Scientist: The target is an NAD(P)-binding domain-containing protein from Bacilli: MYNKILVLGAAGQIGRILTKDLLEQTDSDLVLFGRNITDRLSIQNDRVELVNGDFSDEKTLEKAIQDVDLVFVNAMNRAQDIQVIAKVLESKPGIKMLGASMAGLHDDVPKALEEFAQQNLPSSYIEGEKESAQIIEDSNIDYTLLHLTWLYDDPSNTSYELVPTPEILKDAQVTREAVGQAVIDIITDEDQNKYKRKGFGVGEPNTHYDKPSFY

The starting design is a 68-residue minibinder: MPKAEIDIEKSRGDLYDASYEDDSGDHEAKIFKNTESKDLYFTDAATGEEVEVSDAILERAQELIDAL

Folding the sequences together gives this model.
């Protein structure tokens, strides 16, 4: 059980969903970290601390992570940010990292989806995501990377599956609500060894399309 | 003070179509937005190559996309 969880980028779409799910489905205390977080979130809860910051301020991150058991990183597109996070985590043994990465970084998606990503995502975005994952994978951090396929919103749909990297993730899409539930299910699983230093593709079952249906 | 010259329409998902003007002329681009980090990435529609835009264009694009 993780007693104190730091959510990095807490005002993002997944971060907001996850925060709600953590408060409702766990007893964990939360540190919600981000730029202008106190202006962007109006949460009043005894279990929640809001911390304004960004990764140009490594000292603020070091203070926010004190007594933290788990860090959720909701965006991994900027490798320089991940370098700072990794430096801080490596200096504080025993903290679990759970990161929202992207699918396809290990030749582990169907060709049609790889081609769709190459046609619709900038190469610098893909390279940033790839470098970020590599930084974490090469570290000594107890990480779990969630390699997310194409995201959309549907509050009525929390269906997901985890596909261990490098097995092929055939699913073309997944809701942000389902990603939030996957994080909760991992955090509350009695067997944490299943996730230690592992990657998982995250997708909505039976969405074996050549591109996301909403594109 | 005049605002940067850019028009934006949501295409689908996290993609946007943009028309903008800078001192080298008129351009068409696709914009990808990472909804978690809010970072915007511009790709020239004619060449498919990534482009850097001025801070004024970037700031205006962010304002328009946040309003959508």
């Amino acid at each position: 059980m993780y007693n104190k969880i730091l959510v990095l980028g807490a005002a993002g779409q997944i971060g907001r969903i996850l925060t709600k799910d953590l408060l409702e489905q766990t007893d964990s205390d939360l540190v919600l970290f981000g730029r202008n977080i106190t202006d962007r979130l109006s949460i009043q809860n005894d279990r929640v601390e809001l911390v304004n910051g960004d990764f140009s301020d490594e000292k603020t991150l070091e203070k926010a992570i004190q007594d933290v058991d788990l860090v959720f990183v909701n965006a991994m597109n900027r490798a320089q940010d991940i370098q700072v996070i990794a430096k801080v985590l490596e200096s504080k043994p025993g903290i679990k990292m759970l990161g929202a990465s992207m699918a396809g970084l290990h030749d582990d998606v169907p060709k049609a989806l790889e081609e769709f990503a190459q046609q619709n995502l900038p190469s610098s975005y893909i390279e940033g995501e790839k470098e970020s994952a590599q930084i974490i994978e090469d570290s000594n951090i107890d990480y779990t990377l969630l390699h997310l396929t194409w995201l959309y919103d549907d509050p009525s749909n929390t269906s997901y599956e985890l596909v261990p990297t490098p097995e092929i993730l055939k699913d073309a899409q997944v809701t942000r609500e389902a990603v939030g539930q996957a994080v909760i299910d991992i955090i509350t699983d009695e067997d944490q060894n299943k996730y230690k230093r592992k990657g998982f593709g995250v997708g909505e079952p039976n969405t074996h399309y050549d591109k996301p249906s909403f594109y | 003070m005049p605002k940067a010259e850019i028009d934006i329409e949501k295409s689908r998902g996290d993609l946007y179509d943009a028309s903008y003007e800078d001192d080298s002329g008129d351009h068409e681009a696709k914009i990808f937005k990472n909804t978690e980090s809010k970072d915007l990435y511009f790709t020239d529609a004619a060449t498919g190559e990534e482009v850097e835009v001025s801070d004024a264009i970037l700031e205006r694009a962010q304002e328009l996309i946040d309003a959508l």

How does it sit on the target?

Colleague: Its strands lay Phe32 and Tyr41 against target Pro122 and Tyr125, while binder Glu36 reaches from a loop to the helix carrying target Gln13 and Ile14. Binder Asp14 and Leu15 meet target Tyr215, and binder Glu50 meets target Ser123 and Ser124. All structures and binding effects here are computed, and none has been tested experimentally.

Scientist: What happens with binder mutations Asp14Tyr and Leu15Thr?

Colleague: Asp14 forms a salt bridge with target Arg176 and a backbone hydrogen bond to target Tyr215, while Leu15 rests against target Asn120 and Tyr215. Predicted affinity falls sharply. No reliable pose emerges, and either the lost charge or the smaller hydrophobic side chain could be responsible.

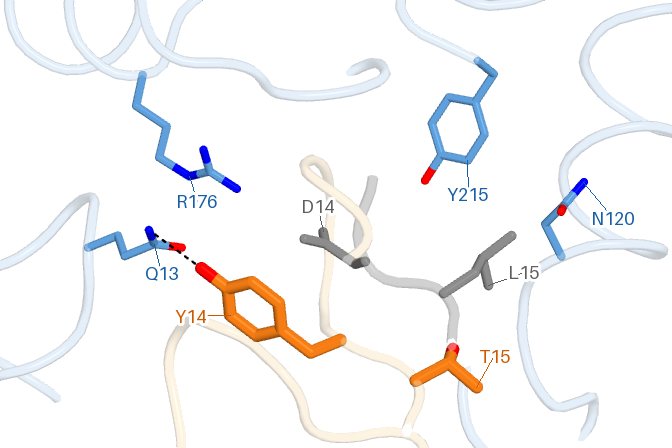
Asp14Tyr and Leu15Thr, with old side chains gray, new ones orange, and target Gln13, Asn120, Arg176 and Tyr215 blue. Each close-up shows one of several predicted models, with close polar atoms joined by dashes; the text goes by what most predictions agree on, which may be fewer bonds.

Scientist: And Leu15Ile with Tyr41Glu?

Colleague: Leu15 touches target Asn120 and Tyr215; Tyr41 lies on target Pro122 and Tyr125 and hydrogen-bonds to Asn77. This variant ranks far worse. Its placement is uncertain, but glutamate is probably a poor substitute for a ring on that hydrophobic patch. Isoleucine's different branching may also contribute.

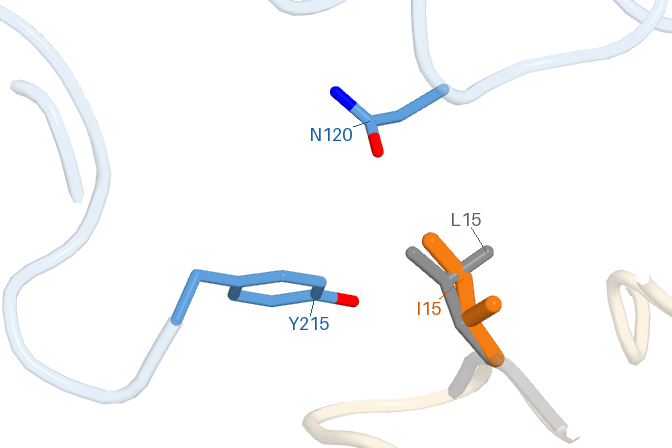
Leu15Ile, laid onto the earlier design's pose, with target Asn120 and Tyr215.

Scientist: What about Leu15Arg, Asn34Asp and Asp39Val?

Colleague: Binder Asn34 and Asp39 both hydrogen-bond to target Asn77. Asn34 also touches target Tyr125, and Leu15 meets target Asn120 and Tyr215. The combination is expected to hurt. Without a dependable pose, I can only suggest that valine's inability to form side-chain hydrogen bonds, or a charge replacing leucine, plays a part.

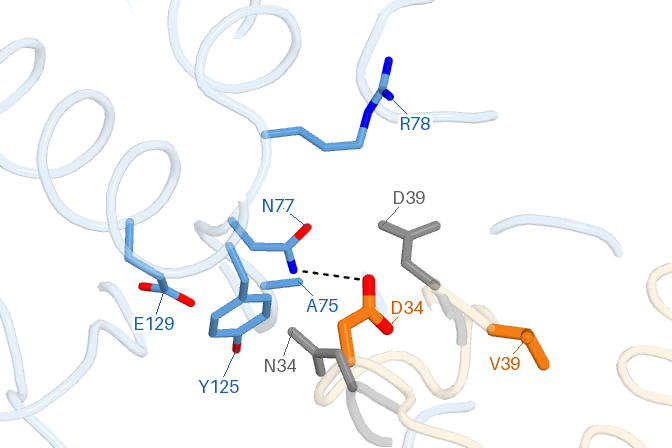
Asn34Asp and Asp39Val with target Asn77, Arg78, Tyr125 and Glu129.

Scientist: How do Leu15Ile, Glu36Asp and Glu50Ala fare?

Colleague: Besides Leu15 on target Asn120 and Tyr215, these alter two polar sites. Glu36 nestles against target Gly12, hydrogen-bonds to target Asn74 and the Gln13 and Ile14 backbone, and pairs with target Arg176. Glu50 touches target Pro122 and hydrogen-bonds to Ser123 and Ser124. The predicted effect is strongly negative. The new contacts are unresolved, though aspartate may be too short for its partners, and alanine offers the serines no polar group.

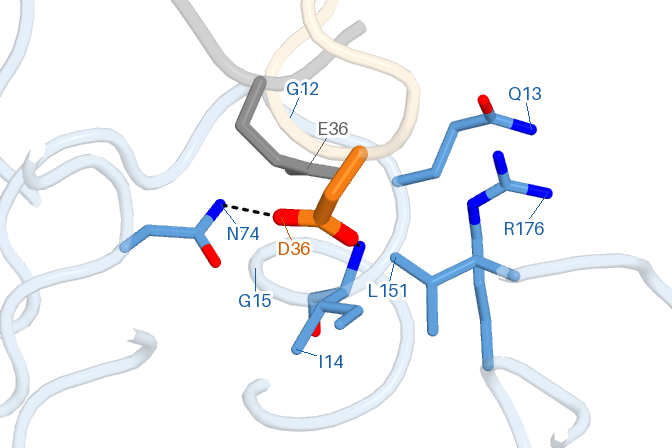
Glu36Asp with target Gly12, Gln13, Ile14, Asn74 and Arg176.

Scientist: What do Phe32Ile and Glu36Ser do?

Colleague: Phe32 covers target Leu121, Pro122 and Tyr125, and Glu36 links the target's backbone, Asn74 and Arg176. The pair is predicted to impair binding severely, and the binder cannot be placed with confidence. Losing both a broad aromatic face and a long acidic side chain is a plausible cause.

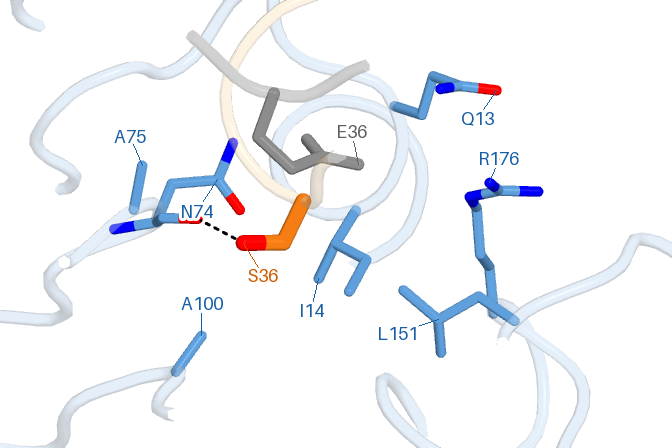
Glu36Ser with target Gln13, Ile14, Asn74 and Arg176.

Scientist: Suppose the mutations are Gly13Ala, Glu36Lys and Glu50Asp?

Colleague: Binder Gly13 grazes target Phe214 and Tyr215, Glu36 has its salt bridge to target Arg176, and Glu50 holds the target serines. Predicted affinity falls. The geometry is unsettled, but a positive lysine would seem ill suited to a site offering backbone amides and an arginine.

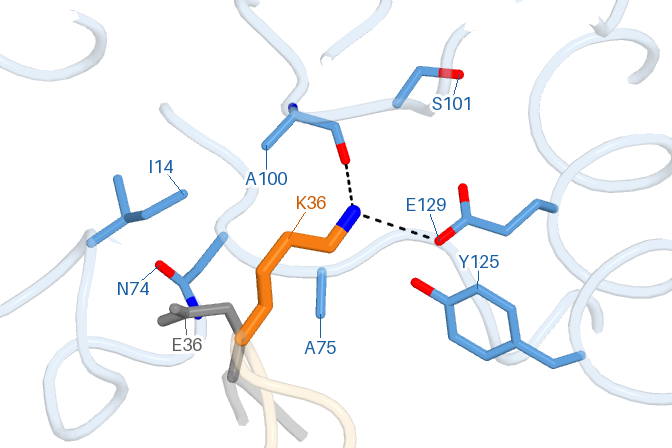
Glu36Lys with target Ile14, Asn74, Tyr125 and Glu129.

Scientist: And Gly13Ala with Asp14Glu and Glu36Ala?

Colleague: Gly13 skims the target's last residues, while Asp14 and Glu36 both pair with target Arg176. This is expected to hurt badly. No trustworthy pose results. Alanine cannot make glutamate's polar contacts, and lengthening binder residue 14 might disturb the remaining salt bridge.

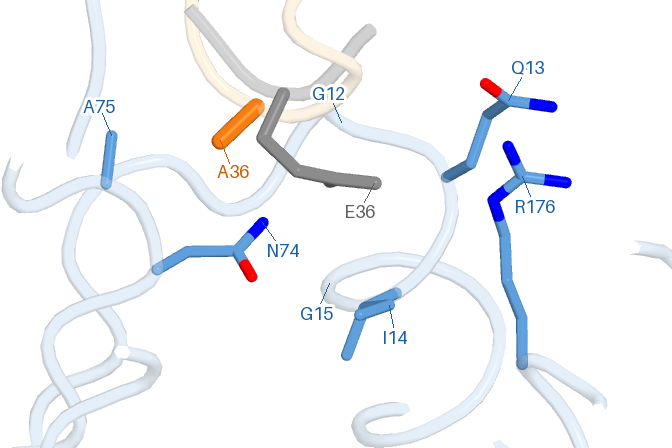
Glu36Ala with target Gln13, Ile14, Asn74 and Arg176.

Scientist: What comes of Thr35Ile, Glu36Trp and Tyr41His?

Colleague: Thr35 hydrogen-bonds to target Gln13 and Arg176, partners it shares with Glu36, and Tyr41 contacts target Asn77, Pro122 and Tyr125. The variant ranks much worse, so the starting design remains the parent sequence. The pose is doubtful, but bulky hydrophobic groups probably cannot satisfy this loop's polar partners.

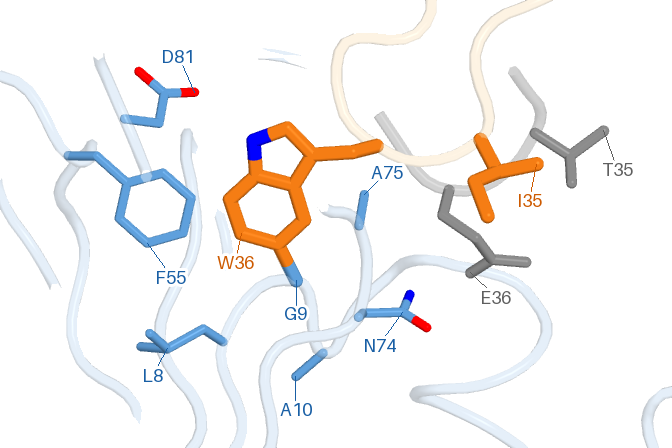
Glu36Trp and Thr35Ile with target Gly9, Phe55, Asn74 and Ala75.

Scientist: How about Lys30Arg and Glu50Asp?

Colleague: Lys30 has no lasting target contact; Glu50 touches target Pro122 and bonds to Ser123 and Ser124. Predicted affinity rises greatly, and both mutations enter the parent sequence. Asp50 hydrogen-bonds to both target serines and the Ser124 backbone, but leaves Pro122 and the Ser123 backbone. Arg30 has no steady partner, and binder Glu36 loses touch with target Gly12. A shorter acid may cap the start of the serines' helix with less flexibility to give up, although the contacts don't explain so large a gain, and neither mutation is isolated.

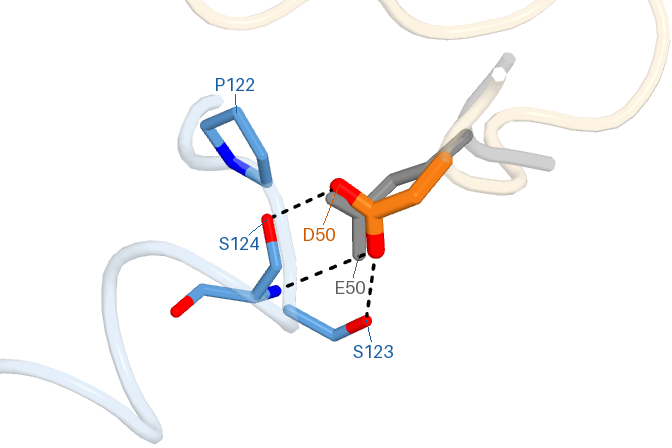
Glu50Asp with target Pro122, Ser123 and Ser124.

Scientist: From that parent sequence, what do Thr43Glu and Asp50Val do?

Colleague: Thr43 leans on target Pro122, and Asp50 bonds to the neighboring serines. The predicted effect is heavily negative, with no clear binding position. Valine's side chain cannot accept those hydrogen bonds, and glutamate may be unwelcome against the nonpolar proline.

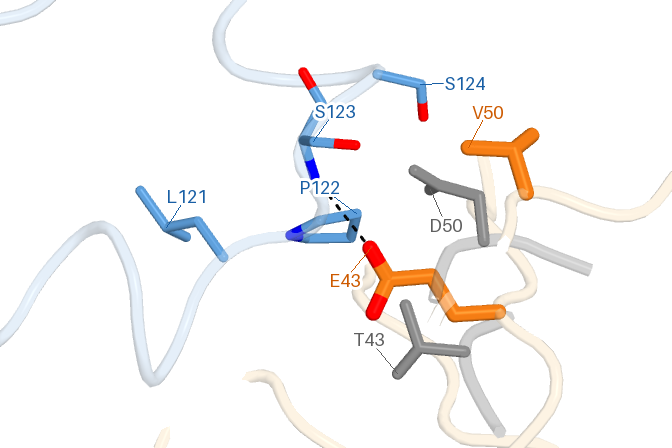
Asp50Val and Thr43Glu with target Leu121, Pro122, Ser123 and Ser124.

Scientist: And Phe32Ile together with Tyr41His?

Colleague: Both original rings sit on target Pro122 and Tyr125, with Phe32 also reaching target Leu121 and Tyr41 target Asn77. Predicted affinity falls steeply. I can't assign new contacts, but since binder Glu36 is retained here, the result suggests that the aromatic pair matters in itself.

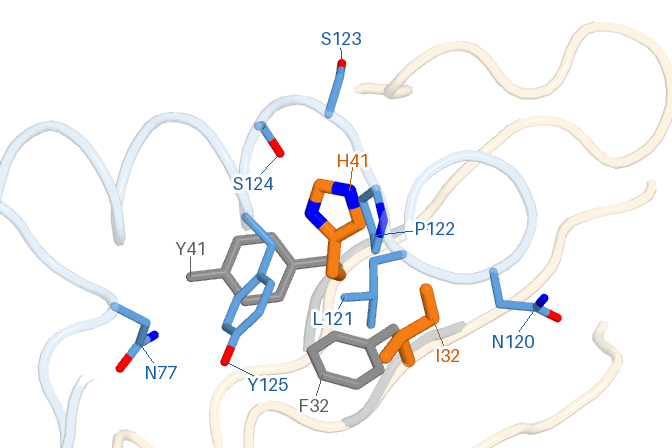
Tyr41His and Phe32Ile, laid onto the earlier design's pose, with target Asn77, Leu121, Pro122 and Tyr125.

Scientist: What about Gly13Pro and Thr35Ser?

Colleague: Gly13 brushes target Tyr215, and Thr35 rests on target Gln13 while bonding to it and Arg176. The variant ranks worse. Pro13 gains packing and a backbone hydrogen bond with target Tyr215, but binder Asp14 and Leu15 lose their contacts with that residue. Ser35 keeps only the bond to target Arg176. The losses apparently outweigh what proline adds.

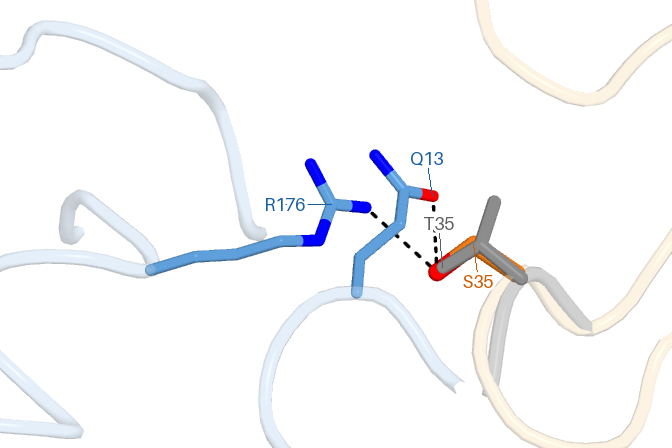
Thr35Ser with target Gln13 and Arg176.

Scientist: How do Leu15Phe, Asn34Asp and Gln62His fare?

Colleague: In this parent sequence, Leu15 touches only target Tyr215, Asn34 contacts target Asn77 and Tyr125, and Gln62, on the binder's helix, has no regular target partner. The set is predicted to improve binding, and all three are carried forward. Phe15 spans target Asn120, Trp150 and Tyr215, so its ring may fill that aromatic corner better. Asp34 stays on target Tyr125 but loses the Asn77 bond and sits near the like charge of target Glu129. His62 makes no steady contact.

Elsewhere, binder Arg30 replaces Arg12 in bonding to target Asn120, Thr35 gains a backbone bond with target Gln13, and Glu36 regains target Gly12. Binder Lys38 also no longer sits close to the like charge of target Arg40. No single mutation can take the credit.

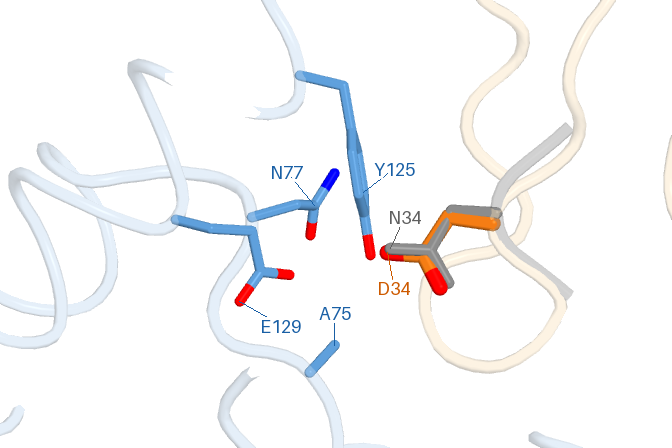
Asn34Asp with target Ala75, Asn77, Tyr125 and Glu129.

Scientist: What happens now with Arg12Ala, Gly13Pro and Thr35Ser?

Colleague: Binder Arg12 lies against target Tyr215 and bonds to its backbone, Gly13 hardly reaches it, and Thr35 engages target Gln13 and Arg176. Predicted affinity is essentially unchanged, and the parent sequence stays. Ala12 still touches target Tyr215, while Pro13 meets target Phe214 and Tyr215 and takes over the backbone bond from binder Asp14. Ser35 loses target Gln13, and Glu36 loses target Gly12. Gains and losses may roughly cancel.

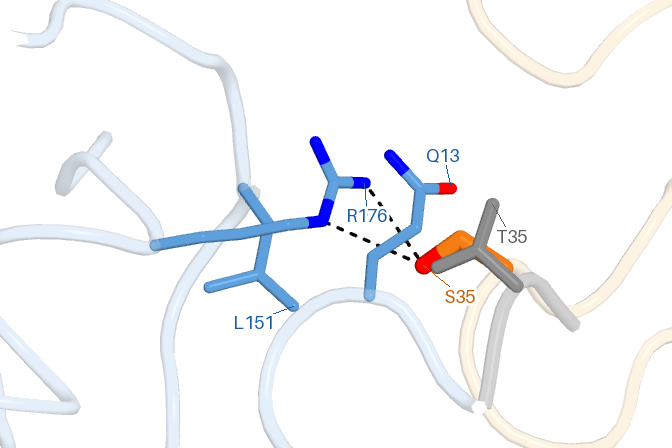
Thr35Ser with target Gln13, Leu151 and Arg176.

Scientist: And Phe15Asn with Asp39Ser?

Colleague: Phe15 covers target Asn120, Trp150 and Tyr215; binder Asp39 bonds to target Asn77 and forms a salt bridge with Arg78. These mutations are expected to hurt considerably. Asn15 only grazes target Asn120 and Tyr215, and Ser39 keeps the hydrogen bond without the salt bridge. Binder Asp14 loses its backbone bond, and Thr35 changes how it bonds to target Gln13. Reduced packing and lost charge pairing are both likely contributors.

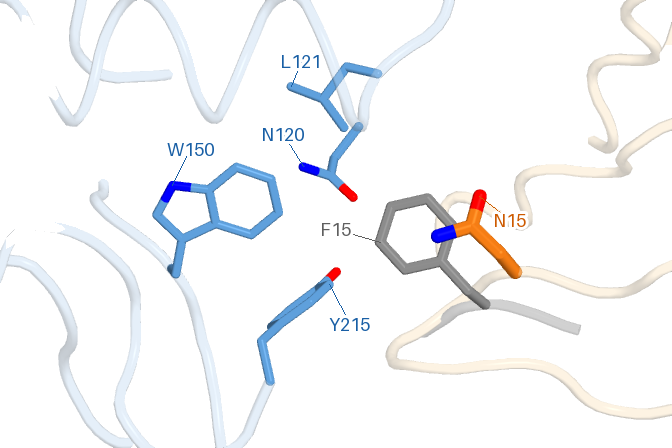
Phe15Asn with target Asn120, Leu121, Trp150 and Tyr215.

Scientist: What do Phe15Trp, Glu36Trp and Ser37Leu give?

Colleague: Phe15 occupies the corner by target Trp150, Glu36 bonds to target Gln13, Ile14, Asn74 and Arg176, and Ser37 bonds to target Asn77. The variant ranks far worse and finds no convincing pose. Every replacement is larger, so crowding may compound the loss of polar groups.

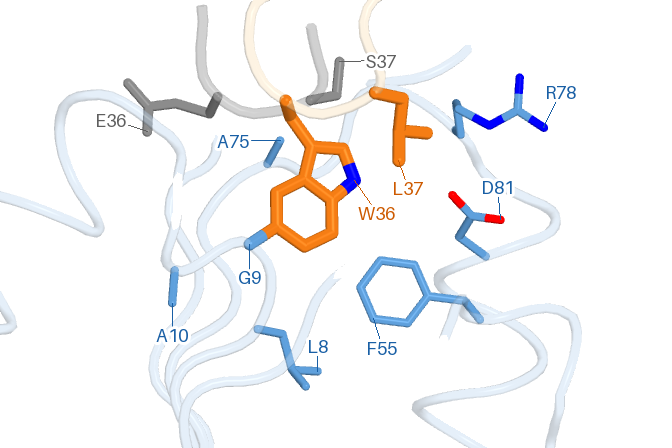
Glu36Trp and Ser37Leu with target Gly9, Phe55, Ala75 and Arg78.

Scientist: How about Phe15Tyr and Asp34Glu?

Colleague: Phe15 lies against target Asn120, Trp150 and Tyr215, and Asp34 touches target Tyr125 near Glu129. The predicted effect is strongly negative. The binder adopts a different pose, with Tyr15 hydrogen-bonding to target Asp153. Glu34 pairs with target Arg40 but also presses against the like-charged target Asp39. The added hydroxyl or the longer acid may fit the original arrangement poorly.

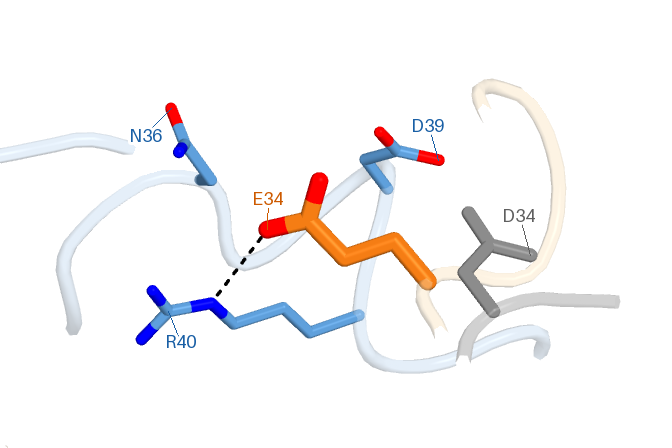
Asp34Glu, with the old binder laid onto the new pose, beside target Asn36, Asp39 and Arg40.

Scientist: Which design is best overall?

Colleague: The one carrying Leu15Phe, Lys30Arg, Asn34Asp, Glu50Asp and Gln62His. It ranks far better than the start and has a confidently predicted interface: MPKAEIDIEKSRGDFYDASYEDDSGDHEARIFKDTESKDLYFTDAATGEDVEVSDAILERAHELIDAL

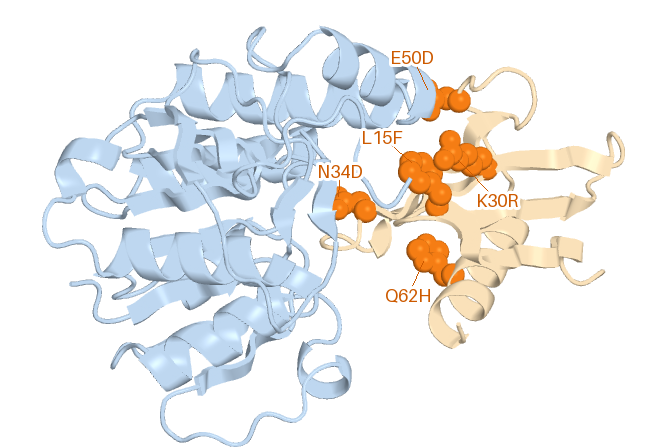
The final complex, with the target pale blue, the binder pale orange, and side chains that differ from the start as orange spheres.

Scientist: So what does this target want from a binder?

Colleague: The predictions favor precisely placed acids and aromatic packing, though mutations always come in groups, so each preference is an inference. Binder position 36 favors glutamate, reaching the target's Gln13 and Ile14 backbone, Asn74 and Arg176; every variant replacing it ranks worse. Aspartate suits binder position 50 at the target serines, 14 at target Arg176, and 39 at target Asn77 and Arg78.

For packing, they favor binder Phe32 and Tyr41 over target Pro122 and Tyr125, Phe15 by target Trp150 and Tyr215, and Thr35 against target Gln13. Binder Arg30 and Ser37 add hydrogen bonds to target Asn120 and Asn77, respectively. The predictions argue against shrinking the aromatic side chains or making them more polar, stripping the acids of their charge, and putting bulky hydrophobic residues in the binder loop from 35 to 37.